Interviewer: The target is an ABM domain-containing protein from Exophiala, possibly just one domain of it: MPIPVLVTVYPESDKVSRVEELVKWVTEEVRKNEPAVSDYRSYEGRGDEPEHTVFMIFFHIENEEELHKRKSLPHHQHIAKVTDEEQLMRRPLKYVVLNGLTQWSR

The starting binder is a nanobody, numbered sequentially: QVQLQESGGGLVQAGGSLRLSCAASAAISGYYTGGWYRQAPGKERAAAAAAWGSGKTWAADSVKGRFTISRDNAKNTVYLQMNSLKPEDTAVYYCAAAESIFGPLDYWGQGTQVTVSS

Here is the predicted structure of the unmutated complex.
């Protein structure tokens, strides 16, 4: 059964636009190069204050082994490098493997 | 394959200080993030402090100003200086690291108990 995953990204307040560019870029790289990933969607979350901006990325992945393997892929290595060198994050990202609870849709 | 070894935990009175150490058995290449996580009784494990490969650091709001993370890359060791300790800092402290910071952490220590008495 595919595993739901939620990633929360915490950009520095003056780096939001740059991080948005990277989220859009990596979304396309995941589509092209990670067939183990499905139902991928991303959101920008805004609060009352600019320093509270986050990006939330939700996807399914085939299994936990693929979660570990994907870290070595070129696009993930590139994001890790750029994120560190340009000091884009105000805190480490939060990575949560989820358990399904409820769902419905209209 | 990297092994992490914590040291420096123990019992301390409120207001006191401790210094935790985390030694890695080998250099973790590239974007090594040495970080400290803690799990208090009845709570989920949570990040307390982290350091990026560039030298940038972070501390959770609950410990900001009291805890300082630092690195000795020559020794593959990360330190957590814990000052002005409070009873709510009582937890098992885990050292963790990854070869990449995007995804599950790859390496975890066994944990060291920190107990802060009033």
């Amino acid at each position: 059964m595919p595993i739901p995953v939620l990633v929360t990204v915490y950009p520095e307040s003056d780096k939001v636009s740059r991080v948005e560019e990277l989220v859009k870029w990596v979304t396309e790289e995941v589509r092209k190069n990670e067939p183990a990933v499905s139902d991928y969607r991303s959101y920008e979350g805004r609060g009352d204050e600019p320093e509270h901006t986050v990006f939330m990325i939700f996807f399914h992945i085939e299994n936990e082994e693929e979660l570990h393997k994907r870290k070595s892929l070129p696009h993930h290595q590139h994001i890790a490098k750029v994120t560190d060198e340009e000091q884009l994050m105000r805190r480490p990202l939060k990575y949560v493997v989820l358990n399904g609870l409820t769902q419905w849709s209209r | 394959q990297v092994q992490l070894q914590e040291s420096g935990g123990g019992l301390v009175q409120a207001g006191g200080s401790l210094r935790l150490s985390c030694a890695a058995s080998a250099a973790i290449s590239g974007y090594y993030t040495g970080g400290w996580y803690r799990q208090a009784p009845g709570k989920e494990r949570a990040a307390a402090a982290a350091a990026w490969g560039s030298g940038k650091t972070w501390a959770a709001d609950s410990v900001k100003g009291r805890f300082t993370i630092s690195r000795d890359n020559a020794k593959n060791t990360v330190y957590l200086q814990m000052n002005s300790l409070k009873p709510e800092d009582t937890a098992v402290y885990y050292c963790a690291a990854a070869e990449s910071i995007f995804g599950p952490l790859d390496y975890w220590g066994q944990g060291t108990q920190v107990t802060v008495s009033s």

Designer: All structures and binding outcomes here are predictions, with no measurements behind them.

Interviewer: In the model, does the binder replacement pair W52F/L105M tighten or loosen the complex?

Designer: Neither appreciably, so the start remains the running best. In CDR2, F52 keeps tryptophan's packing against target R91 and P92 but loses D84, suggesting a smaller ring can cover that loop. M105, in CDR3, only grazes the target.

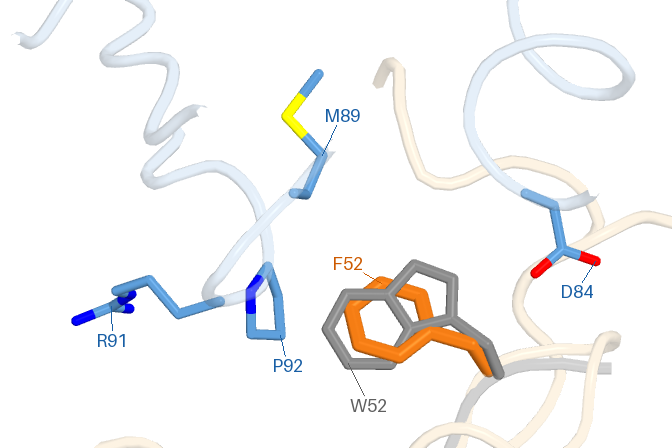
W52F near target D84, R91 and P92, with the old side chain gray, the new orange and target residues blue. Only one of the repeated predictions is pictured each time, with dashes for its possible hydrogen bonds; the text goes by what most predictions agree on, which may be fewer bonds.

Interviewer: Is predicted binding lower or higher after S100L/P104T?

Designer: Essentially the same. In CDR3, L100 gives up serine's contact with target K71. T104 keeps target Y95 but loses proline's packing on L67 and H68 and its backbone hydrogen bond to K71. The contacts don't explain why this costs so little.

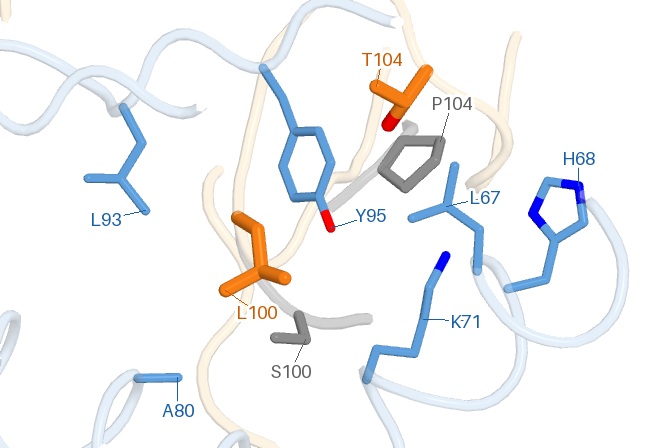
S100L/P104T near target L67, H68, K71 and Y95.

Interviewer: Does S100Y/F102Y compromise predicted recognition?

Designer: No, it is about unchanged. Y100 still lies against target K71, and Y102 against I79 and L93. The hydroxyl at 102 finds no steady partner.

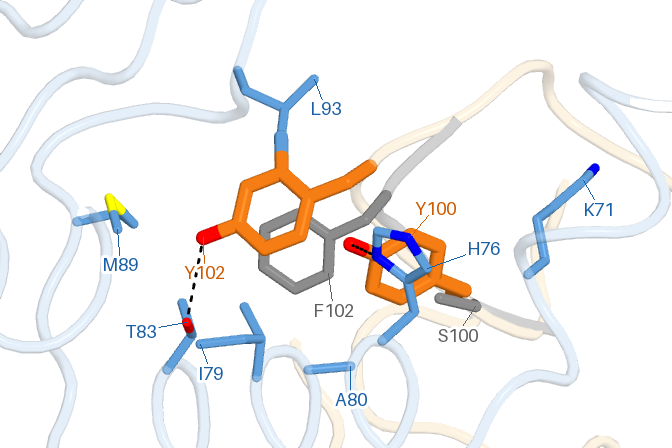
S100Y/F102Y near target K71, I79 and L93.

Interviewer: Does K56N/F102L/P104T tighten or loosen the modelled complex?

Designer: It loosens it greatly. Neutral N56, in CDR2, hydrogen-bonds to target D84 and Q87 but loses lysine's salt bridge to E12. L102 leaves the hydrophobic target residues I79 and L93 for R70 and H76, and T104 makes only glancing contact. Since P104T was tolerated earlier, I suspect the other two.

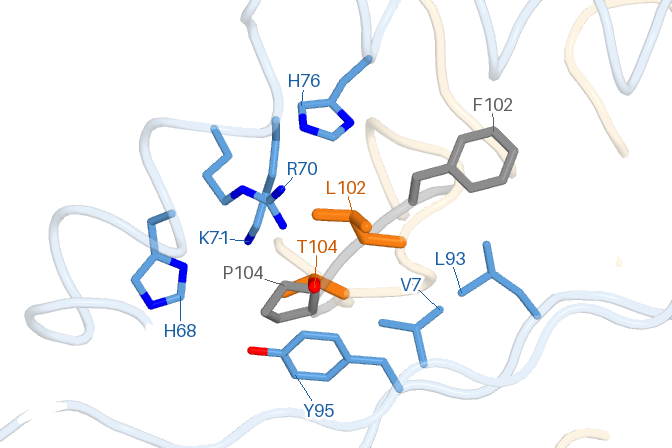
F102L/P104T near target R70, H76, L93 and Y95.

Interviewer: Is computed binding lower or higher with G53S/S54G/G103P?

Designer: Lower. S53 gains a hydrogen bond to target D84, while G54 loses serine's side-chain bond to it. P103 adds packing on target L93 and Y95. Replacing two flexible glycines may strain the binder's loops, though the contacts don't settle it.

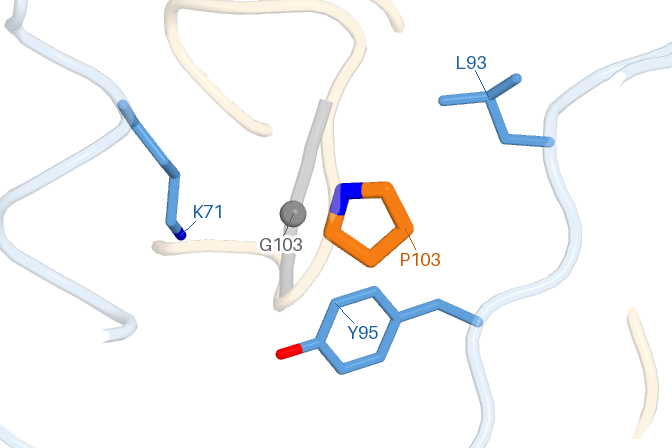
G103P near target K71, L93 and Y95.

Interviewer: Does Y31Q/G103W/P104W compromise recognition in the model?

Designer: No, it stays about level. In CDR1, Q31 trades target A80 and K81 for D84. W103 reaches target P92, while W104 retains only Y95. The added bulk seems to exchange contacts without net benefit.

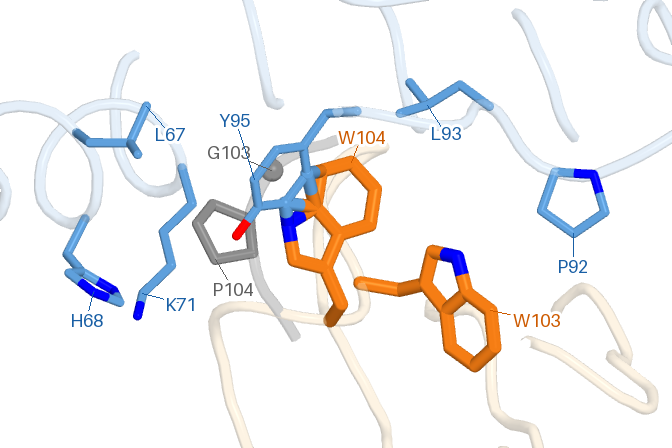
G103W/P104W near target K71, P92 and Y95.

Interviewer: Is W58Y/I101P/F102W predicted to tighten or loosen the complex?

Designer: It tightens it, giving a new running best. W102 keeps target I79 and L93, adds V9, T83 and M89, and hydrogen-bonds to T83. Indole plausibly fills this hydrophobic pocket better while offering an NH donor. P101 rests on target A80 and T83, which isoleucine missed, and may stiffen CDR3. Y58 preserves packing on target R91 and P92. The credit belongs to the combination.

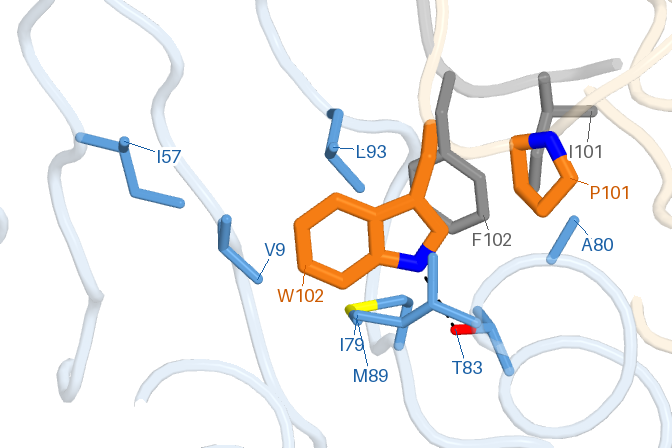
I101P/F102W near target V9, I79, A80, T83, M89 and L93.

Interviewer: From there, is predicted binding lower or higher after Y31M/S54R/W102Y?

Designer: Much lower. M31 lets go of target A80 and K81, and Y102 loses V9, M89 and the T83 hydrogen bond. R54 forms a salt bridge with target D84, but that apparently cannot offset the losses.

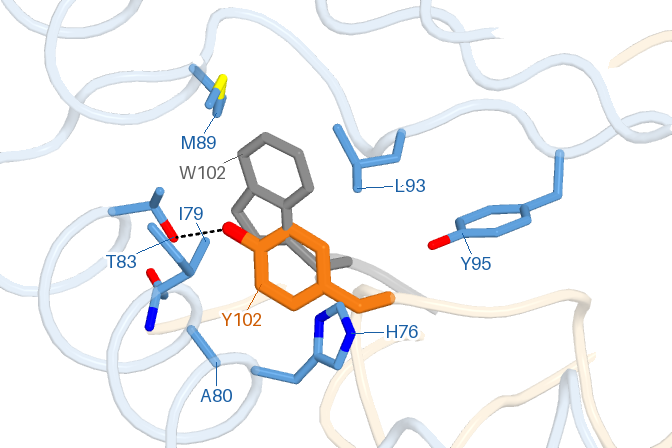
W102Y near target I79, A80, T83, M89 and L93.

Interviewer: Does S100L/L105F/D106S compromise modelled recognition?

Designer: Yes, it weakens. L100 gains packing on target K71 and H76, while F105 finds no steady contact. S106 loses aspartate's salt bridge to target K71 and hydrogen bond to H68. Removing the negative charge beside that lysine is a likely cost.

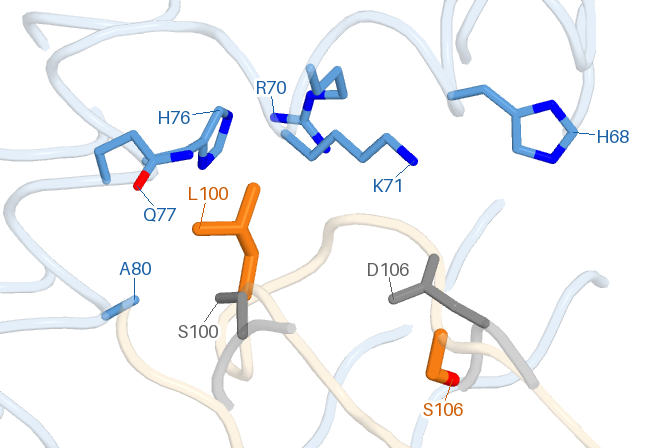
S100L/D106S near target H68, K71 and H76.

Interviewer: Does S54I/L105V tighten or loosen the computed complex?

Designer: It loosens it. Serine bonded to target D84 through both backbone and side chain, whereas I54 only brushes it. Position 105 stays peripheral, so the likelier cause is a hydrocarbon replacing a donor beside a carboxylate.

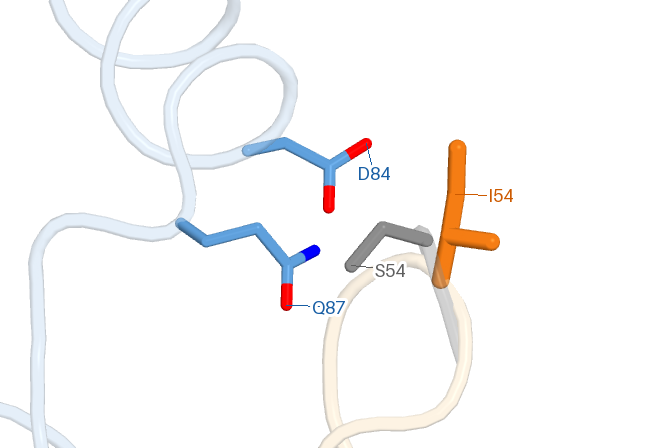
S54I near target D84 and Q87.

Interviewer: Is predicted binding lower or higher with W52G/P104L/L105T?

Designer: Far lower, and the model cannot place the binder reliably. W52 covered target M89, R91 and P92, and P104 met H68 and Y95. Removing the ring at 52 could be costly, but there are no trustworthy new contacts to compare.

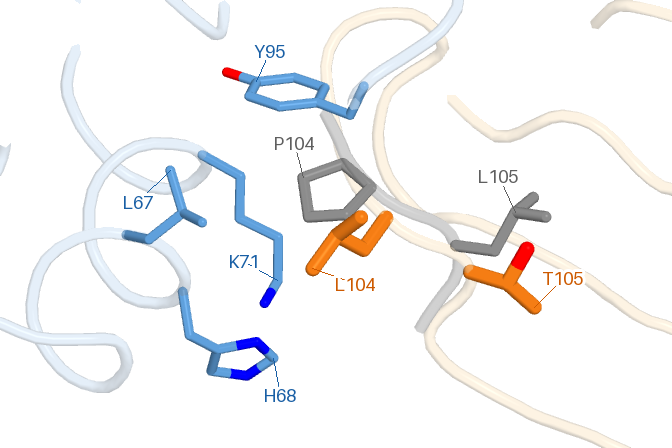
P104L/L105T near target L67, H68, K71 and Y95.

Interviewer: Does S54R/P101I/W102Y compromise predicted recognition?

Designer: Yes, severely. I101 keeps proline's contacts and adds target D84, with which R54 again forms a salt bridge. Y102 again loses target V9, T83 and M89. An underfilled pocket is a plausible cause, but both designs with W102Y also carry S54R, so their effects are inseparable.

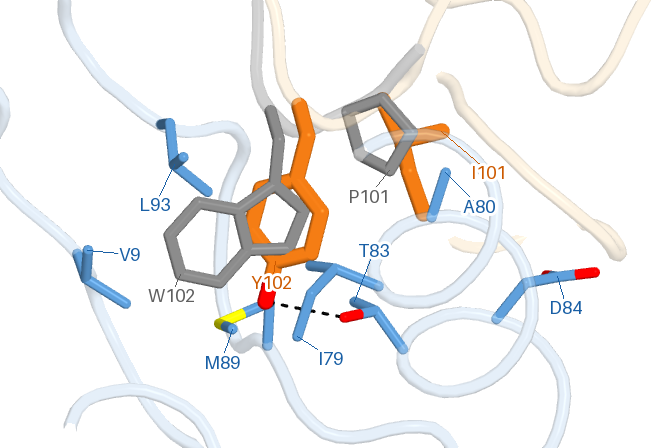
P101I/W102Y near target V9, I79, T83, D84 and M89.

Interviewer: In the model, does Y32R/T33L/L105M tighten or loosen the complex?

Designer: It tightens it, and this becomes the running best. Neither old CDR1 residue had a steady contact. R32 now takes over target A80 and K81 from binder Y31 and forms a salt bridge with D84, while L33 packs against target P92. A long cationic side chain suits that helix face and its aspartate. M105 makes no lasting contact, so CDR1 probably supplies the gain.

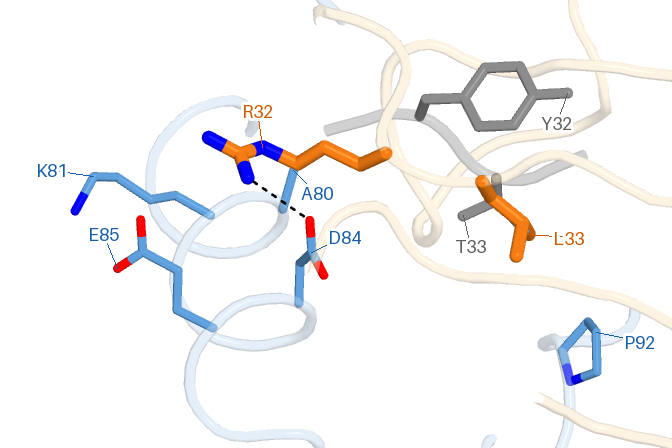
Y32R/T33L near target A80, K81, D84 and P92.

Interviewer: On that background, is computed binding lower or higher after G53N/S100V/G103V?

Designer: Essentially the same. Both valines gain packing around target K71 and H76, but the glycines' backbone hydrogen bonds disappear, from 53 to target D84 and from 103 to target Y95. Gains and losses may cancel.

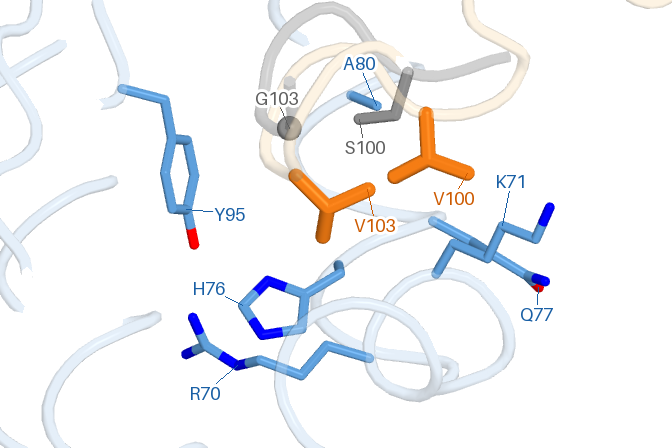
S100V/G103V near target K71, H76, A80 and Y95.

Interviewer: Does K56F/P101L compromise recognition in the model?

Designer: Yes, badly. F56 still touches target Q87, but its ring cannot replace lysine's salt bridge to E12 or hydrogen bond to the M89 backbone. L101 shifts from target A80 toward D84, and binder R32 loses its salt bridge there. Either replacement could contribute.

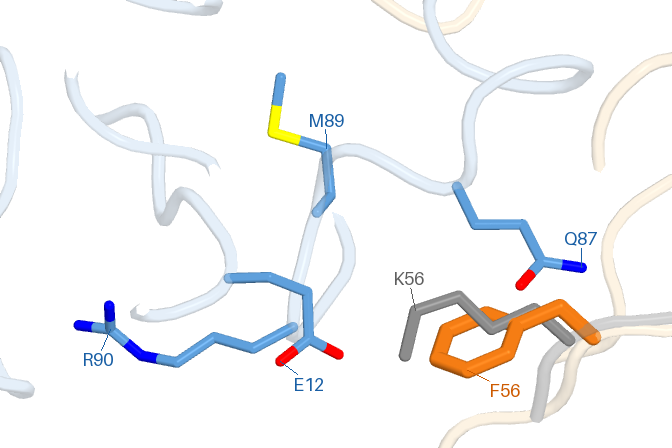
K56F near target E12, Q87 and M89.

Interviewer: Does G53P/S54I/P104A tighten or loosen the predicted complex?

Designer: It loosens it sharply. P53 and I54 press against target D84 without the former hydrogen bonds; proline has no backbone NH to donate, and isoleucine no hydroxyl. A104 keeps target Y95 but loses K71. Crowding a carboxylate while removing its partners is probably expensive.

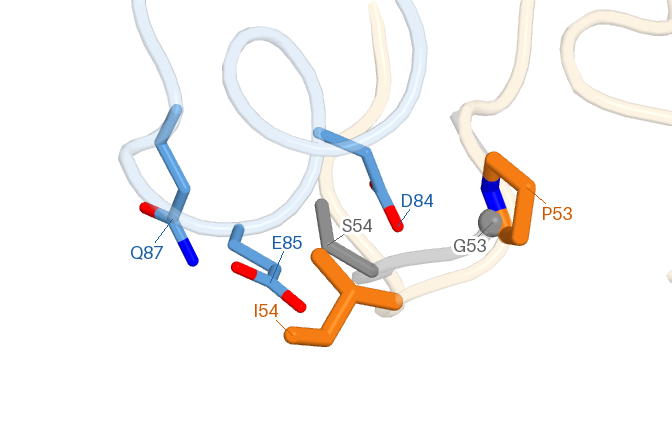
G53P/S54I near target D84, E85 and Q87.

Interviewer: Is modelled binding lower or higher after P101R/W102H?

Designer: Much lower. R101 loses target T83 and barely reaches A80. Of tryptophan's pocket contacts, H102 retains only target I79, and the backbone bonds to target Y95 vanish. A smaller, more polar ring seems poorly suited here.

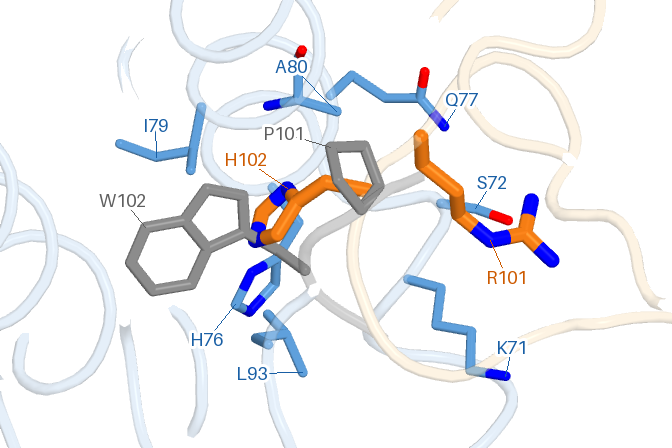
P101R/W102H near target I79, A80 and L93.

Interviewer: Does Y31F/G34L compromise predicted recognition?

Designer: No, recognition improves, and this becomes the running best. Neither CDR1 position steadily touches the target before or after. Elsewhere, S100 gains target K71, while W102 loses packing on T83 and its backbone bond to Y95. These contacts don't explain the improvement; better support of the binder's loops is one possibility.

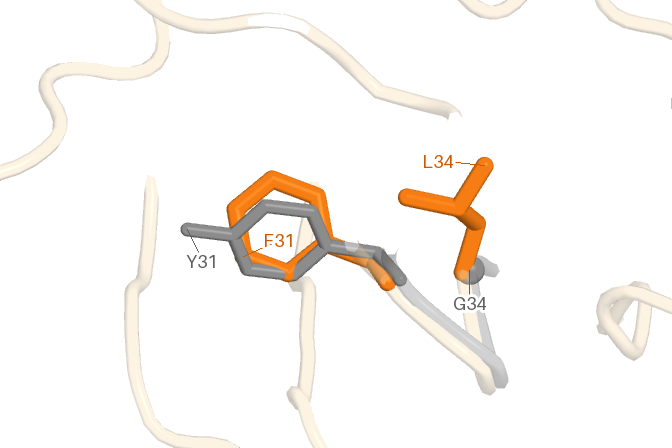
Y31F/G34L, with no target residue close enough to be drawn.

Interviewer: Which design is best overall?

Designer: That last one, carrying Y31F/Y32R/T33L/G34L/W58Y/I101P/F102W/L105M. It has a confidently modelled interface and is predicted to bind far better than the start: QVQLQESGGGLVQAGGSLRLSCAASAAISGFRLLGWYRQAPGKERAAAAAAWGSGKTYAADSVKGRFTISRDNAKNTVYLQMNSLKPEDTAVYYCAAAESPWGPMDYWGQGTQVTVSS

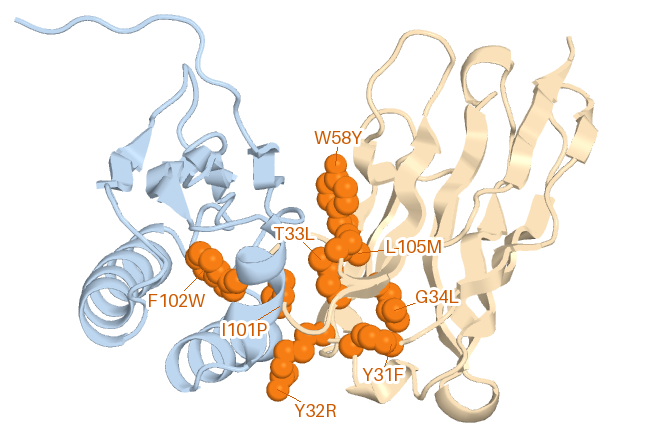
The final complex, target pale blue and binder pale orange, with side chains that differ from the start as orange spheres.

Interviewer: What does this target want from a binder?

Designer: The predictions favor tryptophan at binder 102, filling the pocket of target V9, I79, M89 and L93 and bonding to T83, with proline beside it at 101. They favor hydrogen-bond donors around target D84, supplied by binder R32, S54 and the G53 backbone. They also favor complementary charges: binder K56 for target E12, and binder D106 for target K71. Aromatics at binder 52 and 58, together with L33, cover the target loop around P92.

Binder positions 100 and 104 tolerate some variety, and 105 offers little direct contact. The predictions argue against smaller residues at 102, hydrophobic ones at 54, stripping the ring from 52, and neutralizing 56 or 106. Every design combines replacements, so these individual preferences remain inferences.